# Side-chain substitutions in a nanobody directed at an Akkermansia MarR regulator

A binder at this site has to accommodate opposite charges and nonpolar side chains on the same surface. The target, a MarR family transcriptional regulator from Akkermansia, presents a loop in which R27 adjoins M28 and M29, a helix bearing Y67, E70 and V71, and further acids at D73 and E98. Covering the nonpolar groups risks depriving their charged neighbors of water without supplying a partner. All structures and effects on binding described here are computed, not measured.

Target sequence: MNQTEDMEELDPVGMIHQLACCFTQQRMMASQVAVLTAIAKNPAITSGPIVRMTGLSVPNTGRILNYLAEVGDVTFVREEPPRPDYPSTRRHFYITPEGVGTVKKLVHHLGWGEINRFRIVKENDSSQLYKFL

Starting nanobody: DVQLVESGGGVVQPGGSLRLSCVASGYTSDIDVMGWYRQAPGKEREKVAHIKRGGSTNYADSAKGRFTISRDESKNTVYLQMNSLRPEDTAAYYCRAMVRRDMAMYWGQGTLVTVSS

Computed backbone of the complex, before any changes:
């Protein structure tokens, strides 16, 4: 039943090695991928849950979120302020079609097959927001 | 550090074309994303387009279908081909580079594009 070669390709050490090599070969930062995938799996997530999920510091999580938004892999919607002079509100993050492409490229380089498990969670005429199922 | 120098701006009539170039120098091997932004008088700077290492592109709605971004990694150069120009495209155009490792972001000095009859 079990095939040694199949188990080696699917064993935990082999999978970690593949992932690590993919990151170095594709020049991807693990912390940024962790934040991106947290958003992909959890539409509308805010920074607090991301910090808890990833173990990253609050400041580093903020820098990563800003970077991912700037390069177009994610977008966000701010909560409406309770009053006009409220200094700031939380951002609710969503993966973009470009960000979905980033995740699909990673999966392609890992050899883990094609990912077709994104679906539209929020949509308007000029953008589409997705969720990884 | 990364330095960015834009060129190719100028004055053209509506319907005309221009090609902007931006050459990166310094520590360019770590540049992940290059792009073009613009700022019209009295308005905030806005993204026009970007291109990532590996070739994926993104365009603002106002640019889609008329502008094409491209990148020559061997020359550390990004281009913006602007066709079917309109007076509303009049702005200072700025090159941007973004480095993934430290999330640093760099701007060029800008090149002026004027579209008028």

Residues are numbered sequentially along each chain, without an antibody numbering scheme. Every substitution is in the nanobody, and each round is compared with the current lead, initially the starting design.

## 1. N58R + M103W

With N58R + M103W, predicted affinity is much lower, and the starting design remains the lead. In CDR2, R58 lies against target E98 without the hydrogen bond that N58 makes. In CDR3, W103 keeps the methionine's contacts with target R63, I64 and Y67, reaches M29 and Q32, and hydrogen-bonds to N60.

Meanwhile, nanobody H50 and K52 lose their hydrogen bonds to the target V71 backbone, and H50 also loses its bond to E98. The bulkier pair may disturb CDR2, although neither substitution is isolated.

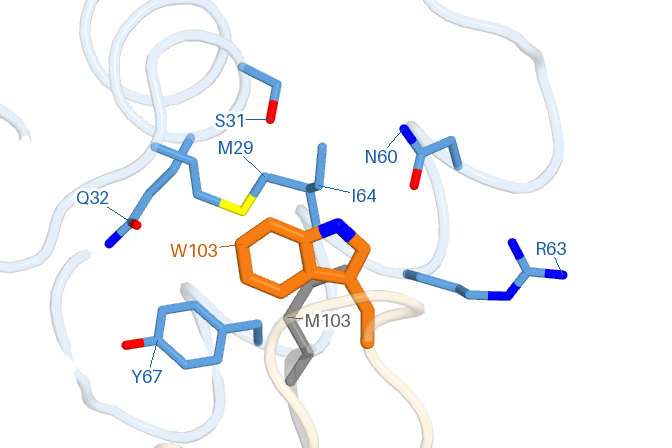
M103W near target M29, Q32, N60, R63, I64 and Y67, with the old side chain in gray, the new one in orange and target residues in blue. Dashes in these pictures mark polar contacts in a single prediction; the text goes by what most predictions agree on, which may be fewer bonds.

## 2. R53F + R100W

R53F + R100W gives a better predicted binder, which becomes the current lead. In CDR2, R53 places a positive charge beside target R27, whereas F53 keeps the contact without the repulsion. In CDR3, W100 gives up the arginine's side-chain contacts with target Q32 and Y67 and spreads across T24, R27, M28 and M29, retaining the backbone hydrogen bond to Q32.

Nanobody I31 gains a backbone hydrogen bond to target R27, and nanobody D32 trades its bond to Y67 for contact with R27. Aromatic rings plausibly suit this arginine- and methionine-bearing loop, but the two substitutions share the credit.

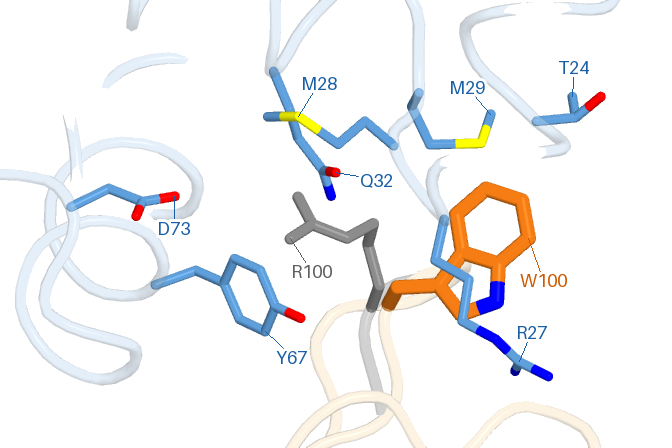
R100W with target T24, R27, M28, M29, Q32 and Y67.

## 3. D30F + S56T

The D30F + S56T variant ranks far lower and is not kept. In the lead, CDR1 residue D30 only grazes target R27, and CDR2 residue S56 is marginally in contact with target E98 and K105. The variant cannot be placed reliably on the target, so its contacts are unknown. Such faint starting contacts do not explain so large a loss.

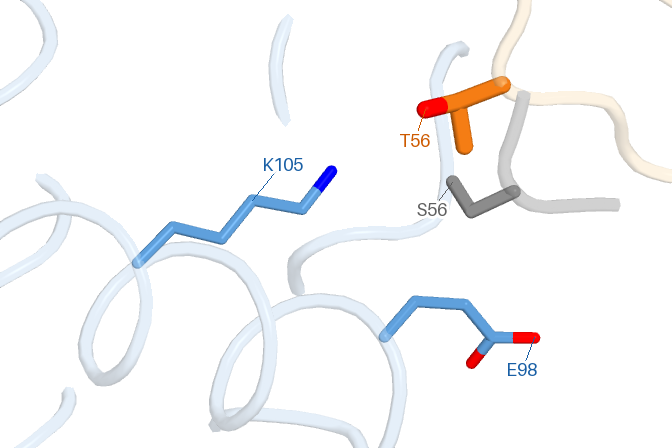
S56T with target E98 and K105.

## 4. D32E + W100R

D32E + W100R is computed to be strongly unfavorable, leaving the lead unchanged. In CDR1, E32 leaves target R27 and hydrogen-bonds to Y67, which brings its carboxylate near the like charge of target D73. The restored R100 hydrogen-bonds to the target R27 backbone, Q32 and Y67, but loses the tryptophan's nonpolar contact with T24 and R27. Added hydrogen bonds apparently fail to offset the lost ring and the opposed acids.

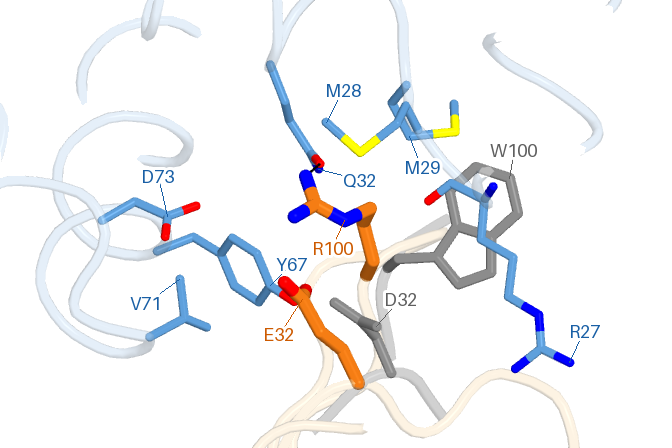
W100R and D32E among target R27, M28, M29, Q32, Y67 and D73.

## 5. D32E + V99T

The design carrying D32E + V99T scores above the current lead and replaces it. With W100 present, E32 forms a salt bridge with target R27, which the shorter aspartate merely touches. In CDR3, T99 only brushes target Y67, as V99 does. Elsewhere, S56 replaces N58 as a hydrogen-bond partner of target E98, and nanobody K52 loses contact with target V71.

The salt bridge is the most evident explanation, though V99T may contribute. Comparison with round 4 suggests that the partner E32 finds depends on its neighbors.

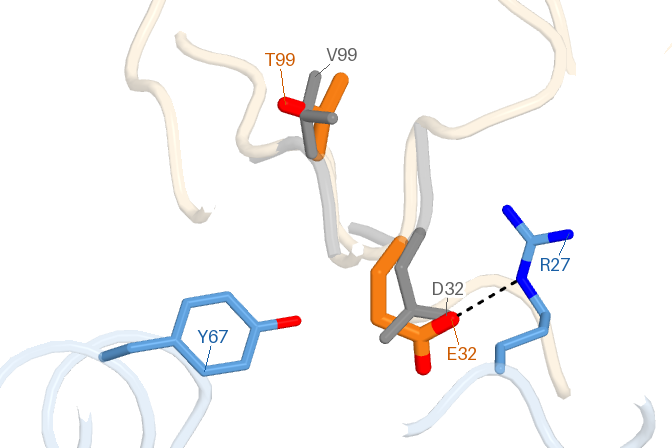
D32E and V99T with target R27 and Y67.

## 6. S29G + W100Y

Predicted affinity is lower for S29G + W100Y, and the pair is discarded. In CDR1, G29 preserves the serine's hydrogen bond to target R27, which is made through the backbone. Y100 retains contact with target R27, M28, M29 and Q32 but no longer reaches T24. Although nanobody R101 gains contact with target M29, the smaller ring may cover this patch less well than the indole of tryptophan.

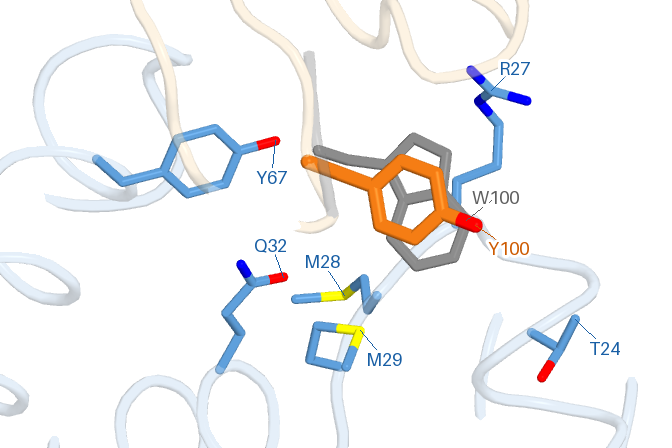
W100Y with target T24, R27, M28, M29, Q32 and Y67.

## 7. H50M + F53L

H50M + F53L yields a poorer predicted binder, so the lead stands. In CDR2, H50 rests against target V71 and hydrogen-bonds to E98. M50 does neither and only skims target E70, while nanobody K52 regains contact with V71. L53 still meets target R27, but without a flat aromatic face. Losing the histidine's polar bond is a plausible cost that cannot be separated from the change at position 53.

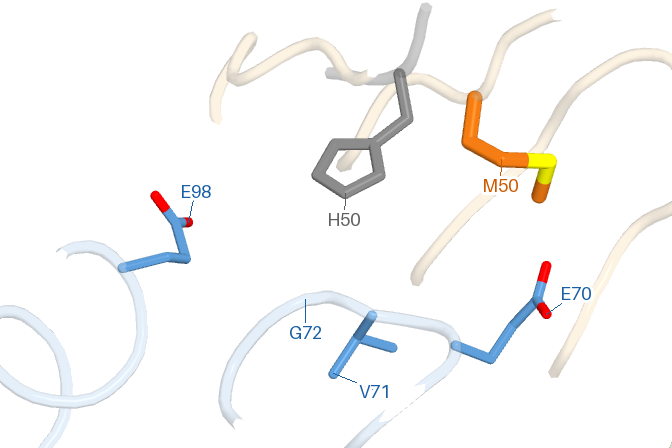
H50M near target E70, V71 and E98.

## 8. T99V + D102Q

The T99V + D102Q design scores below the current lead and is set aside. V99 remains at the fringe of target Y67. In CDR3, D102 makes a backbone hydrogen bond with target R63, whereas Q102 has no persistent partner.

Nanobody K52 recovers its contacts with target V71, but the E32 salt bridge to target R27, the H50 contact with V71 and the S56 bond to E98 disappear. These distant changes suggest that CDR3 influences how the whole nanobody is seated.

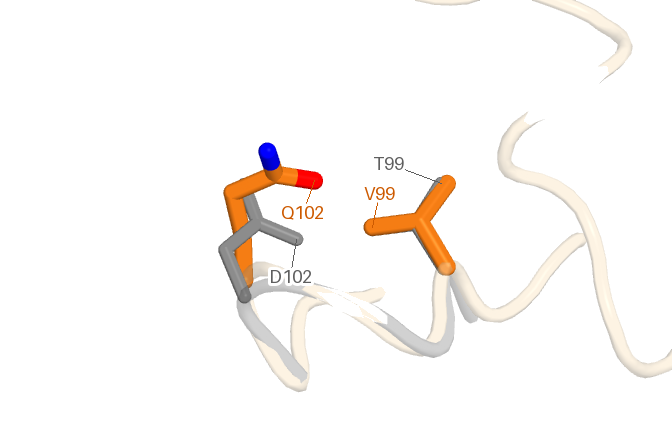
T99V and D102Q, with no target residue close enough to be drawn.

## 9. S29F + W100R

S29F + W100R ranks far below the current lead and is not carried forward. F29 makes no lasting contact, forfeiting the serine's backbone hydrogen bond to target R27. R100 keeps the backbone bond to target Q32 but leaves T24, M28 and M29 and brings positive charge close to R27. Both substitutions appear to loosen the hold on the same target loop, and the result at position 100 echoes round 4.

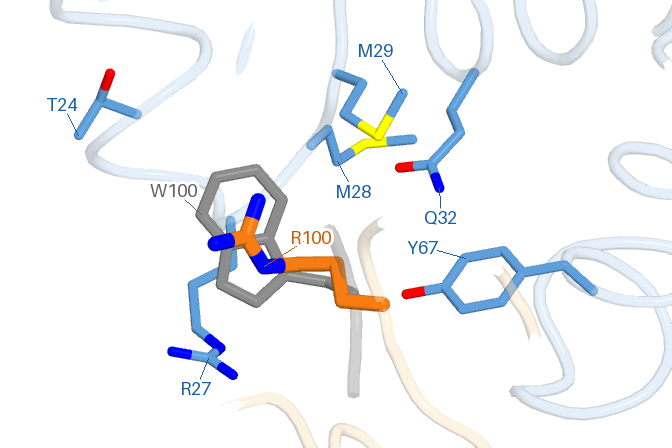
W100R with target T24, R27, M28, M29, Q32 and Y67.

## 10. S29G + G54Y

S29G + G54Y leaves predicted affinity essentially unchanged, and the lead is retained. G29 again keeps the backbone bond to target R27. In CDR2, where G54 has no regular partner, Y54 lies against target Q26 and R27 and hydrogen-bonds to the Q25 backbone. Nanobody K52 and R96 also gain bonds to the backbone of target V71 and E70, respectively. The contacts do not explain why this larger interface brings no net gain.

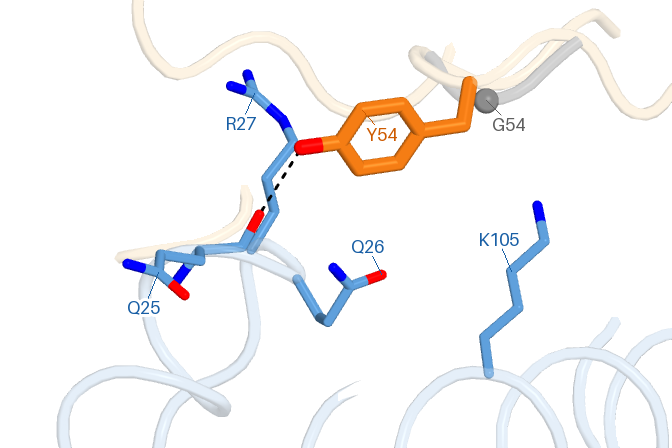
G54Y with target Q25, Q26 and R27.

## 11. S29G + M98A

Predicted affinity is higher with S29G + M98A, and this design becomes the current lead. G29 maintains its backbone bond to target R27. In CDR3, M98 contacts target Y67 and E70, while A98 touches only Y67. Nanobody K47 and K52 gain hydrogen bonds to the backbone of target E70 and V71, respectively, and M105 reaches target N66. The H50 contact with V71 and the S56 bond to E98 are lost.

A smaller side chain may let the nanobody settle against this helix. S29G also appears in rounds 6 and 10 without a net gain, which points toward M98A without isolating it.

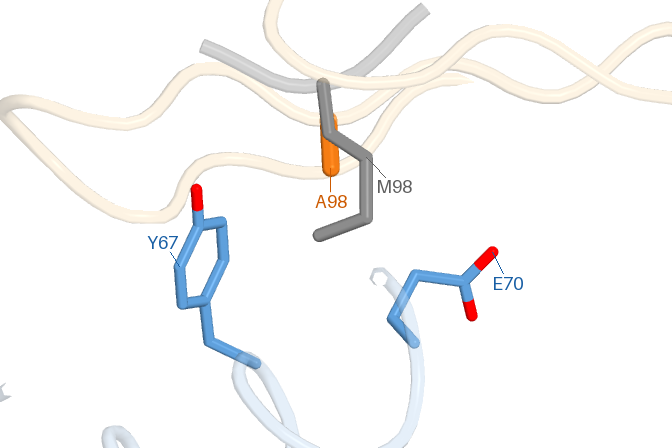
M98A with target Y67 and E70.

## 12. F53D + T99N

F53D + T99N is computed to be roughly neutral and is not adopted. D53 keeps the phenylalanine's contact with target R27 and adds a salt bridge, while N99, like T99, scarcely meets target Y67. Nanobody K52 gains a salt bridge with target E98. Charge pairing may compensate for the missing ring, suggesting that R27 accepts either kind of partner at position 53.

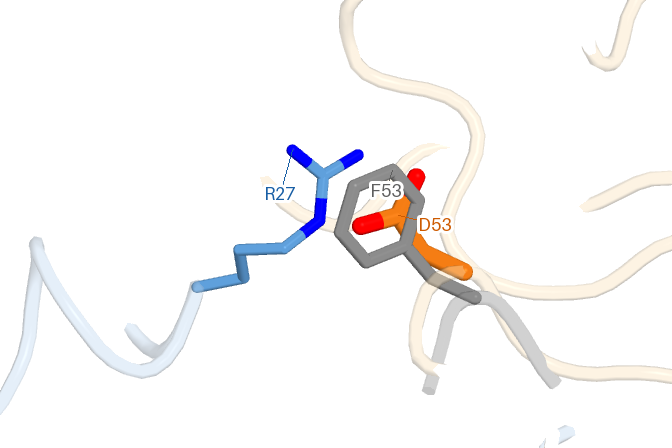
F53D beside target R27.

## 13. K52S + F53L

A much poorer predicted binder results from K52S + F53L, and the lead is kept. No dependable bound arrangement emerges for the variant. In the lead, K52 hydrogen-bonds to the target V71 backbone and forms a salt bridge with D73, while F53 lies against target R27. Serine has neither the reach nor the charge of lysine. Because F53L accompanies a smaller loss in round 7, K52S is the likelier cause, although the backgrounds differ.

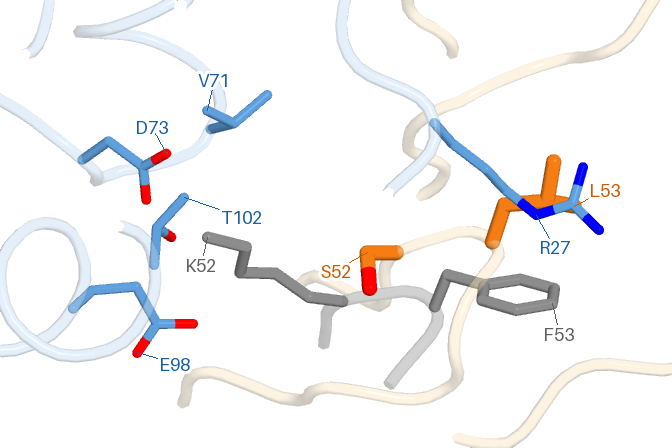
K52S and F53L with target R27, V71, D73 and E98.

## 14. G29K + A98L

The G29K + A98L variant ranks lower and is dropped. K29 preserves the backbone bond to target R27, while L98 contacts target E70 in place of Y67. Nanobody E32 fits less closely against target R27, V33 loses V71, and K47 loses its bond to the E70 backbone. Renewed bulk at position 98 may push the nanobody off the helix, consistent with round 11, though a lysine near R27 could also contribute.

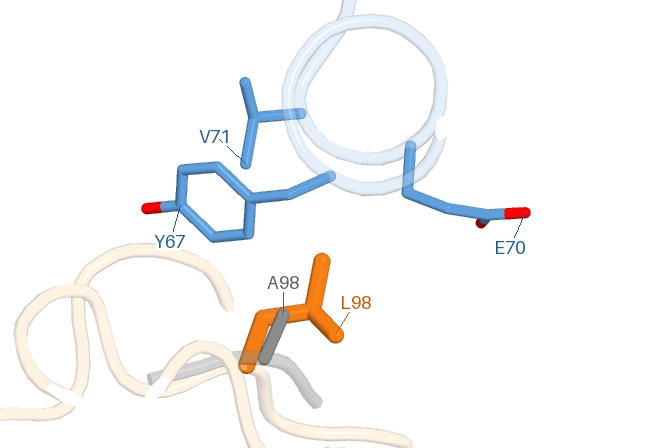
A98L with target Y67, E70 and V71.

## 15. F53R + W100K

F53R + W100K is computed to be unfavorable, and the lead does not change. R53 replaces the ring's contact with a like charge near target R27. K100 hydrogen-bonds to the target R27 backbone, keeps Q32 and touches R27, M28 and Y67, but loses T24 and M29.

Nanobody D30 gains a salt bridge with target R27, yet G29 and I31 lose their backbone bonds to it and E32 loses close contact. The added positive charges probably unsettle CDR1 around this arginine.

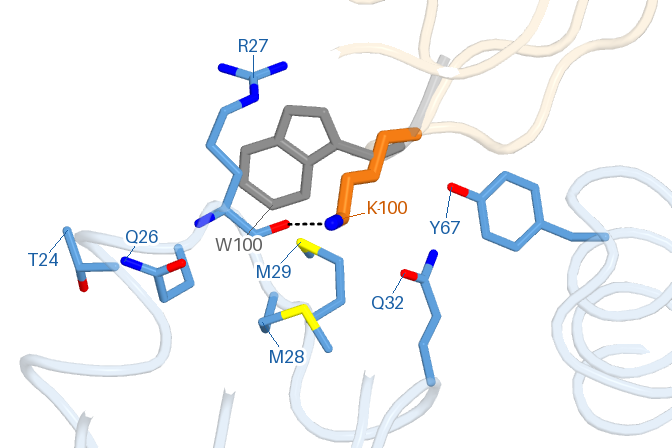
W100K with target T24, R27, M28, M29, Q32 and Y67.

## 16. F53R + W100P

With F53R + W100P, the design scores far below the current lead and is not retained. R53 touches target R27, again opposing its charge. P100 keeps the backbone bond to target Q32 and contacts Y67, but leaves T24, R27, M28 and M29 altogether. Nanobody G29 and I31 again lose their bonds to target R27, while D30 gains one.

Since round 15 shares F53R and the same lead, proline is less favorable than lysine at position 100 in this setting, plausibly because it cannot reach the target loop.

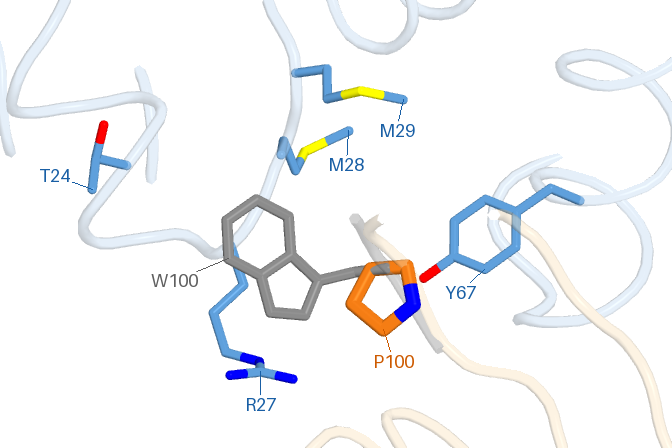
W100P with target T24, R27, M28, M29 and Y67.

## Final design and preferences of the site

The best design is the lead from round 11, carrying S29G + D32E + R53F + M98A + V99T + R100W. It ranks far higher than the starting nanobody, and its interface is predicted with confidence.

Final nanobody: DVQLVESGGGVVQPGGSLRLSCVASGYTGDIEVMGWYRQAPGKEREKVAHIKFGGSTNYADSAKGRFTISRDESKNTVYLQMNSLRPEDTAAYYCRAATWRDMAMYWGQGTLVTVSS

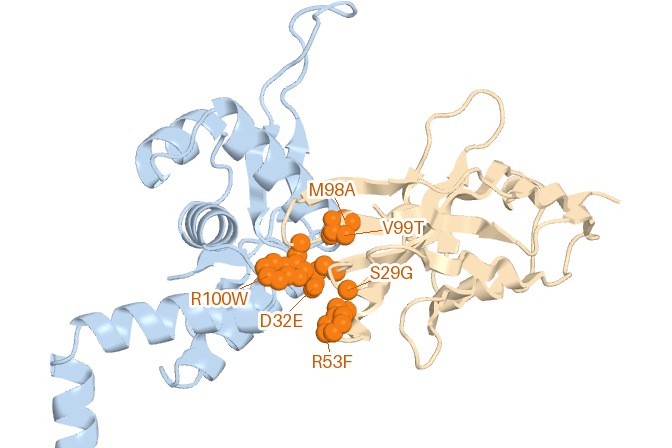
The final complex, with the target in pale blue, the nanobody in pale orange and side chains that differ from the start as orange spheres.

At the target's R27 loop, the predictions favor a large aromatic side chain at nanobody position 100, with tryptophan spanning T24, R27, M28 and M29. Target R27 itself is held by backbone hydrogen bonds from G29 and I31, a salt bridge from E32, and the ring of F53, for which aspartate appears an acceptable alternative.

Along the target helix, the favored design has a small residue at nanobody position 98 beside Y67, with M103 and M105 covering the surface from R63 to E70 and V33 against V71. The target's acids have polar or basic partners: nanobody Y37 and R96 for E70, K52 for D73 and H50 for E98. K47 and K52 also bond to the backbone at the helix end.

With the caveat that substitutions come in pairs, the predictions disfavor positive charge at nanobody positions 53 and 100, smaller replacements for W100, bulk at position 98, and removal of the polar contacts of H50, K52 or D102. They favor added contacts only where the existing hold on the target's R27 loop and helix is preserved.